Engineer: What is the target, and how does the starting antibody Fv sit on it?

Target, the KH-like domain of GTPase Der from Heliobacterium modesticaldum: RRISTSVLNELLADIQRVTPAPTDRGRRLKILFVTQTAVKPPTFVFFVNDEDLFHFSYRRHVENRFRETFGFEGVPMRFFIRERE

Starting design: VH: DVQLQESGPSLVKPSQTLSLTCSVTGDSVTNGYASWIRKFPGNRLEYMGYVSSSGNTYYNPSLKSRISITRDTSKNQYYLDLNSVTTEDTATYYCANTTYYYWGQGTLVTVSA VL: DIVLTQSPATLSVTPGNSVSLSCRASQSVGKVLHWYQQKSHESPRLLIKYATSLLSGIPSRFSGSGSGTDFTLSINSVETEDFGMYFCQQLYDDPNTFGGGTKLEIK

This is the structural model for those sequences.
Amino acid sequence: RRISTSVLNELLADIQRVTPAPTDRGRRLKILFVTQTAVKPPTFVFFVNDEDLFHFSYRRHVENRFRETFGFEGVPMRFFIRERE
Amino acid sequence: DVQLQESGPSLVKPSQTLSLTCSVTGDSVTNGYASWIRKFPGNRLEYMGYVSSSGNTYYNPSLKSRISITRDTSKNQYYLDLNSVTTEDTATYYCANTTYYYWGQGTLVTVSA
Amino acid sequence: DIVLTQSPATLSVTPGNSVSLSCRASQSVGKVLHWYQQKSHESPRLLIKYATSLLSGIPSRFSGSGSGTDFTLSINSVETEDFGMYFCQQLYDDPNTFGGGTKLEIK
């Protein structure tokens, strides 16, 4: 199933507002936007300010929120991270 | 404080183009999804479409090729053009940021001969 | 399109009592359902996002529940400022759609 980009980015903004990423040496991860590039399996690309800030525990939190919100429990999903300047 | 305000004509004749402006203050027009939503007489709401932060657009298929949503980042405004209107397009039109949930106060547009 | 059916169409309540408003979707929308309040001559105000998440600044007497096809907005101890229209919106499938609304009025 393909989720519209606007809904993906609405949820992304909500996730970061409700549970901000921890800071790492005075810098905070910002996930700038997300898009879905495939449907089998659902595949998402996240564009971030610094990919080294996207630590495993926060990434898992984002993935779980996507699964729960869109009803993807038990569905394999792929998440890719790209840095954007 | 973020504010959105609609402006444009309150009366449009059938077959003409309805053109509305949303002026954004307190934030950039490019921060989130800049949307248009309308409310018909009888309280029915319809999502019309958006222009995204990157300039991509989405339009409700019910409006087909009649709708255009554009923006001007230098003026911090975005626009609705709805072509070939009929009396069925009479509604209150809202601009809204649907990522951060800011709405304008709405403007009533009547389509009448 | 996904149809959202809100019930009842009108709900009369005495301030201080609690109410529940129903929104039912024609197919599953997961938790991608928002609740809005709209008072006369005002724009819609988002109350609940993603079925259950209360927006910052919204009184805690509002709560949301449900997933899939059946959703409920609850108002505990209704206050006079709560009277107006309530709409649900699904964003799971394009085009996103709204319910027909429930009017909450003083009894």

Analyst: All structures and binding effects here are computed, not measured. H: and L: mark the binder's heavy and light chains, target residues have no prefix, and numbering is sequential along each chain.

The site is mostly helical. H:Y101 and L:H34 hydrogen-bond to E10, while L:V32, L:Y50, L:L91 and L:Y92 cover a largely nonpolar patch of V7, L11, T69 and F70. Salt bridges join L:K31 to E68, L:K49 to D14 and L:D93 to R1.

Engineer: In the first round, is H:N56D an upgrade for binding?

Analyst: No, it's a predicted sideways move. Neither side chain at this CDR-H2 position keeps contact with the target, so the new charge seems to have no partner. The starting design remains the parent sequence.

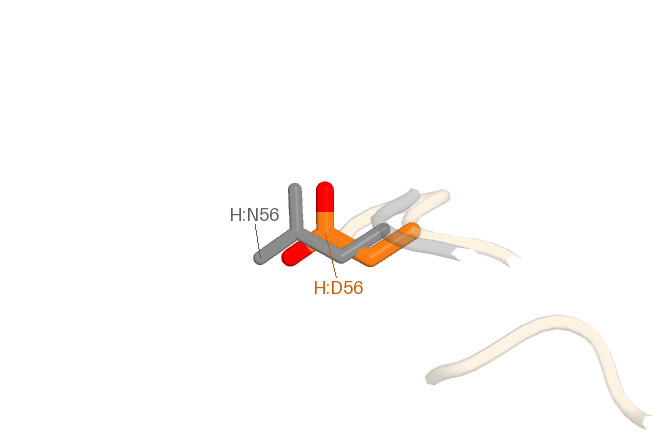
H:N56D, with the old side chain gray and the new one orange; target residues, blue in close-ups, are too distant to appear here. The close-ups each come from a single predicted structure, whose polar contacts are dashed; the discussion ignores those that don't recur across predictions.

Engineer: What does H:Y33L + L:V32L + L:D93E do to affinity?

Analyst: Nothing meaningful; predicted affinity holds steady. The pose shifts, and H:L33 in CDR-H1 reaches T5 and F33 as well as S6. L:L32 in CDR-L1 trades T69 for V7, while L:E93 in CDR-L3 gives up the R1 salt bridge. The E68 bridge goes too. Gains and losses may cancel, and the parent sequence stays.

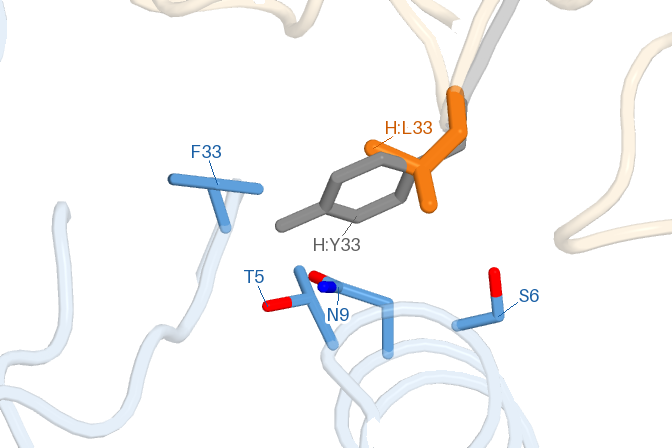
H:Y33L beside T5, S6, N9 and F33, with the old binder laid onto the new pose.

Engineer: Does H:T98S + H:Y101G + L:K31N damage binding?

Analyst: It does; predicted binding suffers badly. In the parent sequence, CDR-H3's H:T98 grazes E10 and H:Y101 hydrogen-bonds to it, while L:K31 pairs with E68. Removing the tyrosine and the charge could weaken both anchors, but the variant has no reliable pose to confirm that.

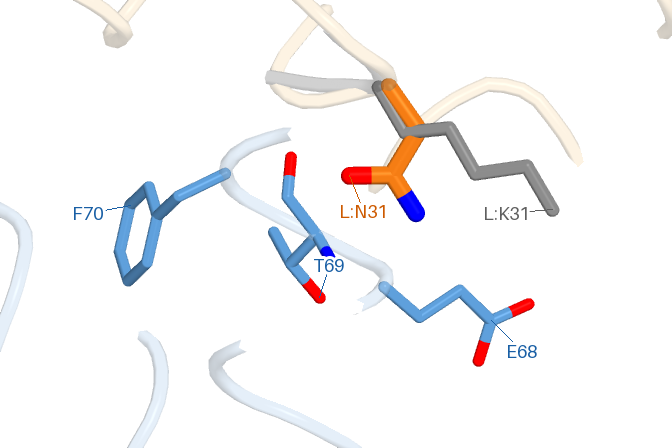
L:K31N near E68, T69 and F70, with the variant laid onto the earlier pose.

Engineer: For L:D93S, which way does binding move?

Analyst: Upward: predicted binding improves. Serine gives up aspartate's bridge to R1 and only brushes R2 and S4. However, L:Y92 and L:D94 gain hydrogen bonds to S4, and L:V32 reaches V7. A small, neutral residue may let CDR-L3 settle better. This becomes the parent sequence.

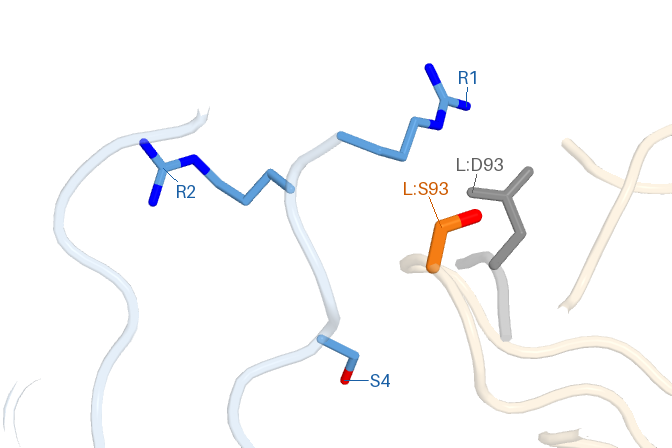
L:D93S with R1, R2 and S4.

Engineer: Up, down, or flat: binding after L:Y50F?

Analyst: Up, in the prediction. Without its hydroxyl, this CDR-L2 ring loses a hydrogen bond to the L11 backbone and its D14 contact, but keeps E10, L11 and T69 and adds V7. The nonpolar packing apparently outweighs the lost bond. The edit is carried forward.

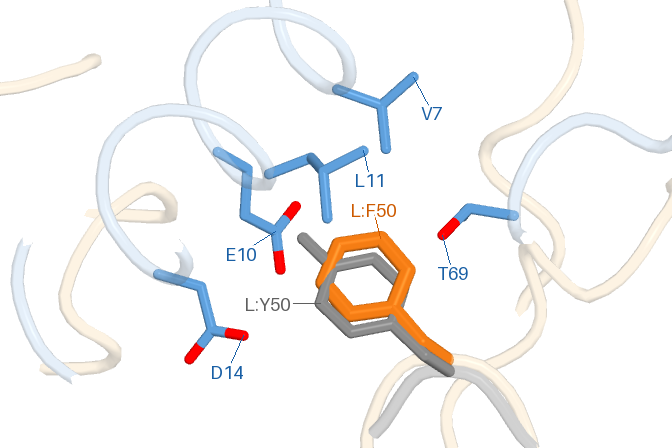
L:Y50F among V7, E10, L11, D14 and T69.

Engineer: Would H:A34W + L:F50Y + L:N96R be a step backward?

Analyst: No, a predicted step forward. In CDR-L3, where asparagine has no lasting contact, the long, positive L:R96 forms a salt bridge with E10 and a hydrogen bond to S6. L:Y50 regains its backbone bond, and H:W34, like the alanine, stays off the target. H:T98 and H:T99 take over from H:Y101 at E10. All three edits enter the parent sequence, though this round cannot divide the credit.

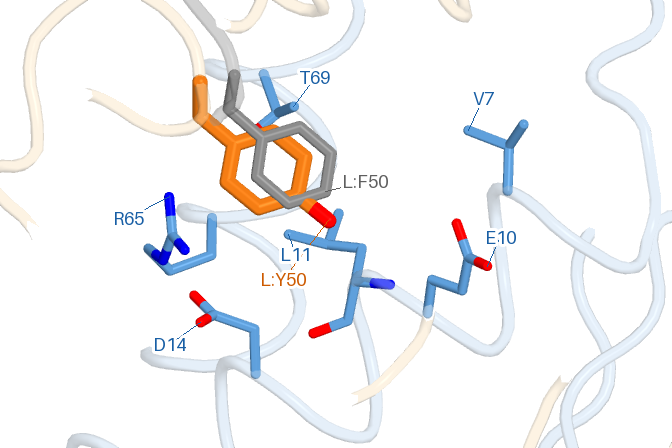
L:F50Y with V7, E10, L11, D14, R65 and T69.

Engineer: Is H:Y101G an upgrade over the parent sequence?

Analyst: No, it's a predicted downgrade. The tyrosine now only skims D14 and R17, yet with glycine, L:K49 loses its packing against D14 and L:L91 leaves V7. The ring may brace CDR-H3 in a way that flexible glycine cannot.

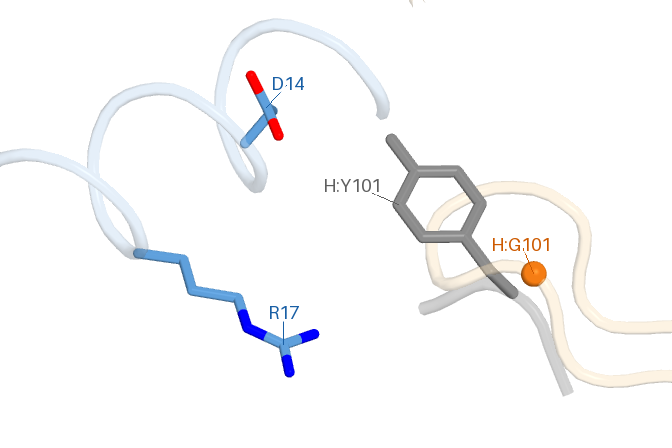
H:Y101G near D14 and R17.

Engineer: What does L:V32I do to affinity?

Analyst: It lowers predicted affinity. Both side chains rest against T69 and F70, but L:Y92 loses F70 and hydrogen-bonds to R1 instead. The extra carbon may crowd that tyrosine off the patch.

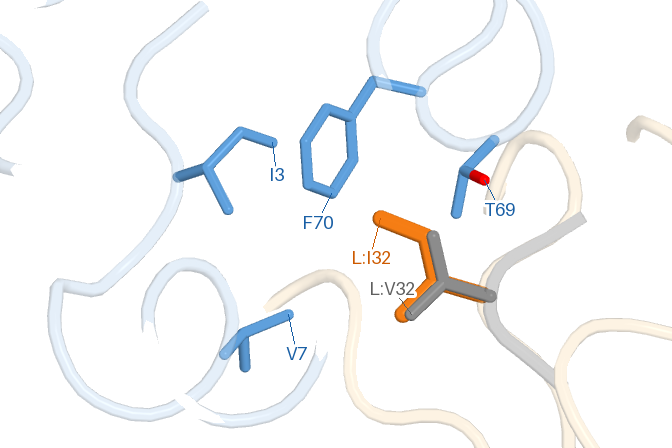
L:V32I with I3, V7, T69 and F70.

Engineer: Does H:T99I + L:L91Q + L:R96Y damage binding?

Analyst: It does; modelled binding falls sharply. H:I99 adds A13 to its E10 contact, but L:Q91 swaps nonpolar packing on V7 for a hydrogen bond to E10. L:Y96 also bonds to E10, without arginine's charge or S6 contact. Neutral donors may be poor substitutes for a salt bridge, although no edit is isolated here.

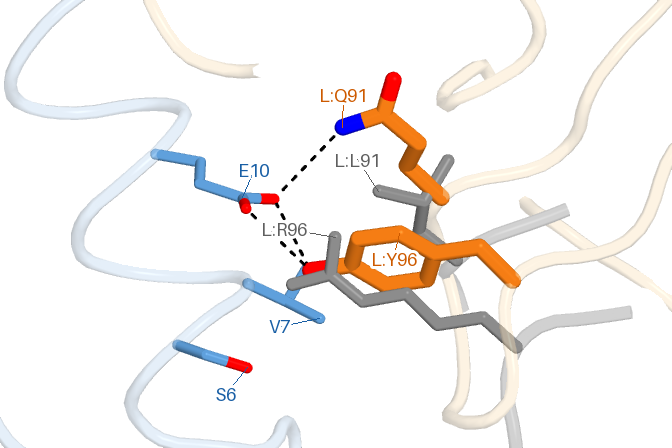
L:R96Y and L:L91Q beside S6, V7 and E10.

Engineer: Up, down, or flat after H:T99S + H:Y100K + H:Y101H?

Analyst: Far down, as computed. H:S99 only grazes E10, where threonine packs, and H:K100 and H:H101 keep no target contact. Losing the H:Y100 ring from A13 and R17 plausibly matters, and R17 could repel lysine, but the three effects cannot be separated.

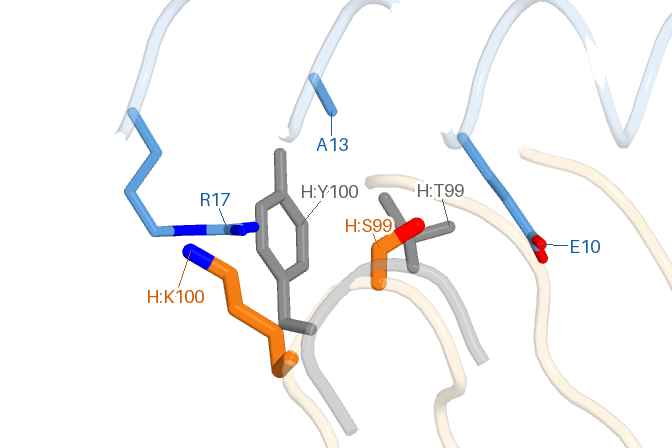
H:T99S and H:Y100K with E10, A13 and R17.

Engineer: Which direction does binding take with L:V32E?

Analyst: Downward: predicted binding deteriorates greatly. Glutamate keeps T69 and F70 and even bridges to R1, but L:L91 loses V7, and L:Y92 loses I3 and F70. A charge in this nonpolar cluster seems to cost more than its salt bridge returns.

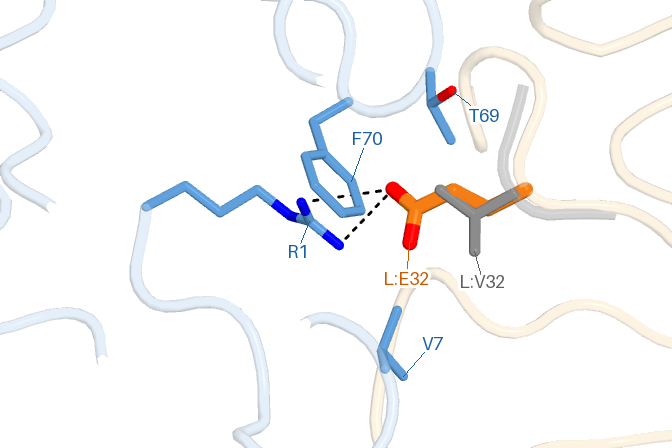
L:V32E with R1, V7, T69 and F70.

Engineer: Would L:K49F be a step backward?

Analyst: Yes, predicted binding worsens severely. Phenylalanine at this framework position still lies against D14 but cannot form lysine's salt bridge. New hydrogen bonds to D14 from H:Y101 and L:Y50 don't compensate, suggesting that the charge matters despite nearby R17.

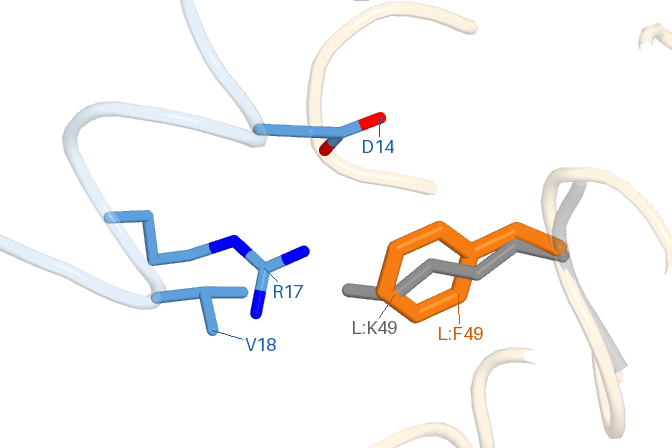
L:K49F beside D14, R17 and V18.

Engineer: Is L:R96N an upgrade?

Analyst: No, it's a large predicted downgrade. The shorter, neutral asparagine loses both the E10 bridge and the S6 hydrogen bond. This reversal isolates the arginine as an important part of the earlier triple edit, and the parent sequence keeps it.

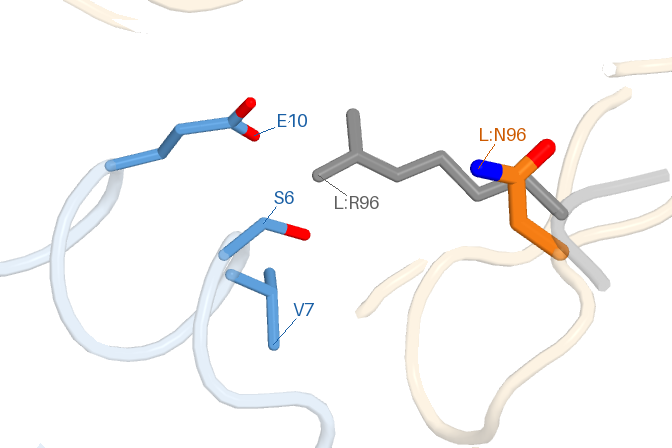
L:R96N with S6, V7 and E10.

Engineer: What does H:Y101F do to affinity?

Analyst: Nothing meaningful; computed affinity holds steady. The faint contacts with D14 and R17 disappear at no evident cost. Taken with the glycine result, this suggests that the ring is useful and the hydroxyl dispensable. The parent sequence stays.

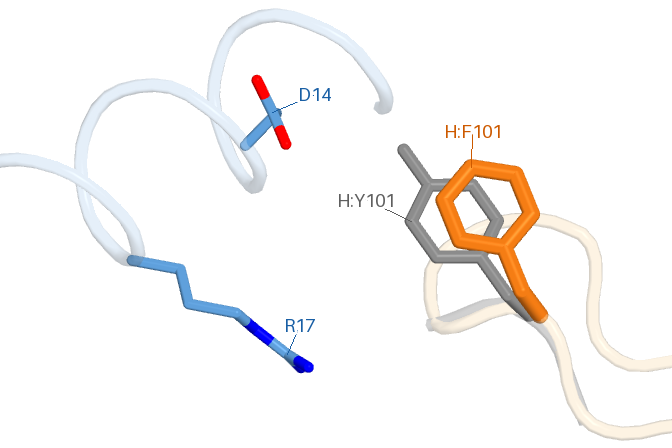
H:Y101F near D14 and R17.

Engineer: Does L:G30S + L:Y50N + L:R96Y damage binding?

Analyst: It does; predicted binding suffers heavily. The edits enlarge a CDR-L1 glycine bordering T69, F70 and G71, remove the ring over L11, and take away E10's charged partner. Any could contribute, and no dependable pose emerges to explain the result.

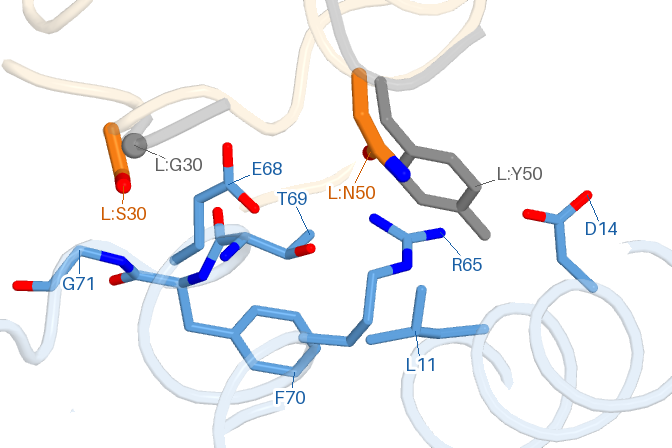
L:Y50N and L:G30S near L11, D14, T69, F70 and G71, with the variant laid onto the earlier pose.

Engineer: Which design comes out best overall?

Analyst: H:A34W + L:D93S + L:N96R, predicted to bind far better than the start, with a confidently modelled interface.

Its sequence: VH: DVQLQESGPSLVKPSQTLSLTCSVTGDSVTNGYWSWIRKFPGNRLEYMGYVSSSGNTYYNPSLKSRISITRDTSKNQYYLDLNSVTTEDTATYYCANTTYYYWGQGTLVTVSA VL: DIVLTQSPATLSVTPGNSVSLSCRASQSVGKVLHWYQQKSHESPRLLIKYATSLLSGIPSRFSGSGSGTDFTLSINSVETEDFGMYFCQQLYSDPRTFGGGTKLEIK

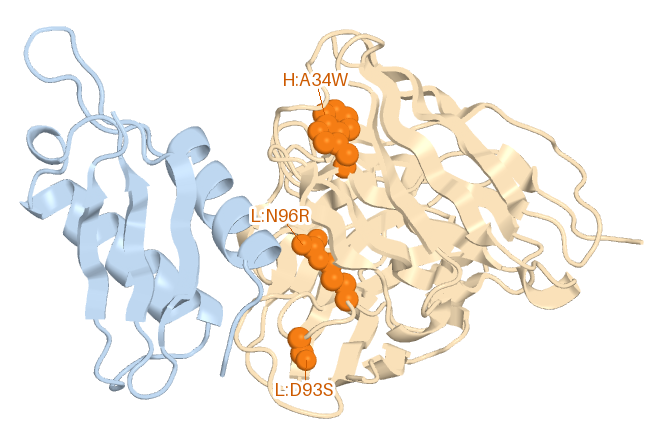
The final complex, with the target pale blue, the binder pale orange and side chains that differ from the start as orange spheres.

Engineer: What does this target want from a binder?

Analyst: The predictions favor positive partners for its acidic residues, most clearly L:R96 for E10 and L:K49 for D14. L:K31 pairs with E68 but is never edited alone. They also favor a small serine at L:93, a compact valine at L:32 and an aromatic ring at H:101.

L:L91, L:Y92, H:Y100 and a ring at L:50 supply much of the packing. Phenylalanine beats tyrosine at L:50 in their only direct comparison, so the return to tyrosine, like H:W34, has no demonstrated benefit of its own.

The predictions argue against neutralizing L:K49 or L:R96, putting isoleucine or a negative charge at L:32, and stripping the rings from CDR-H3.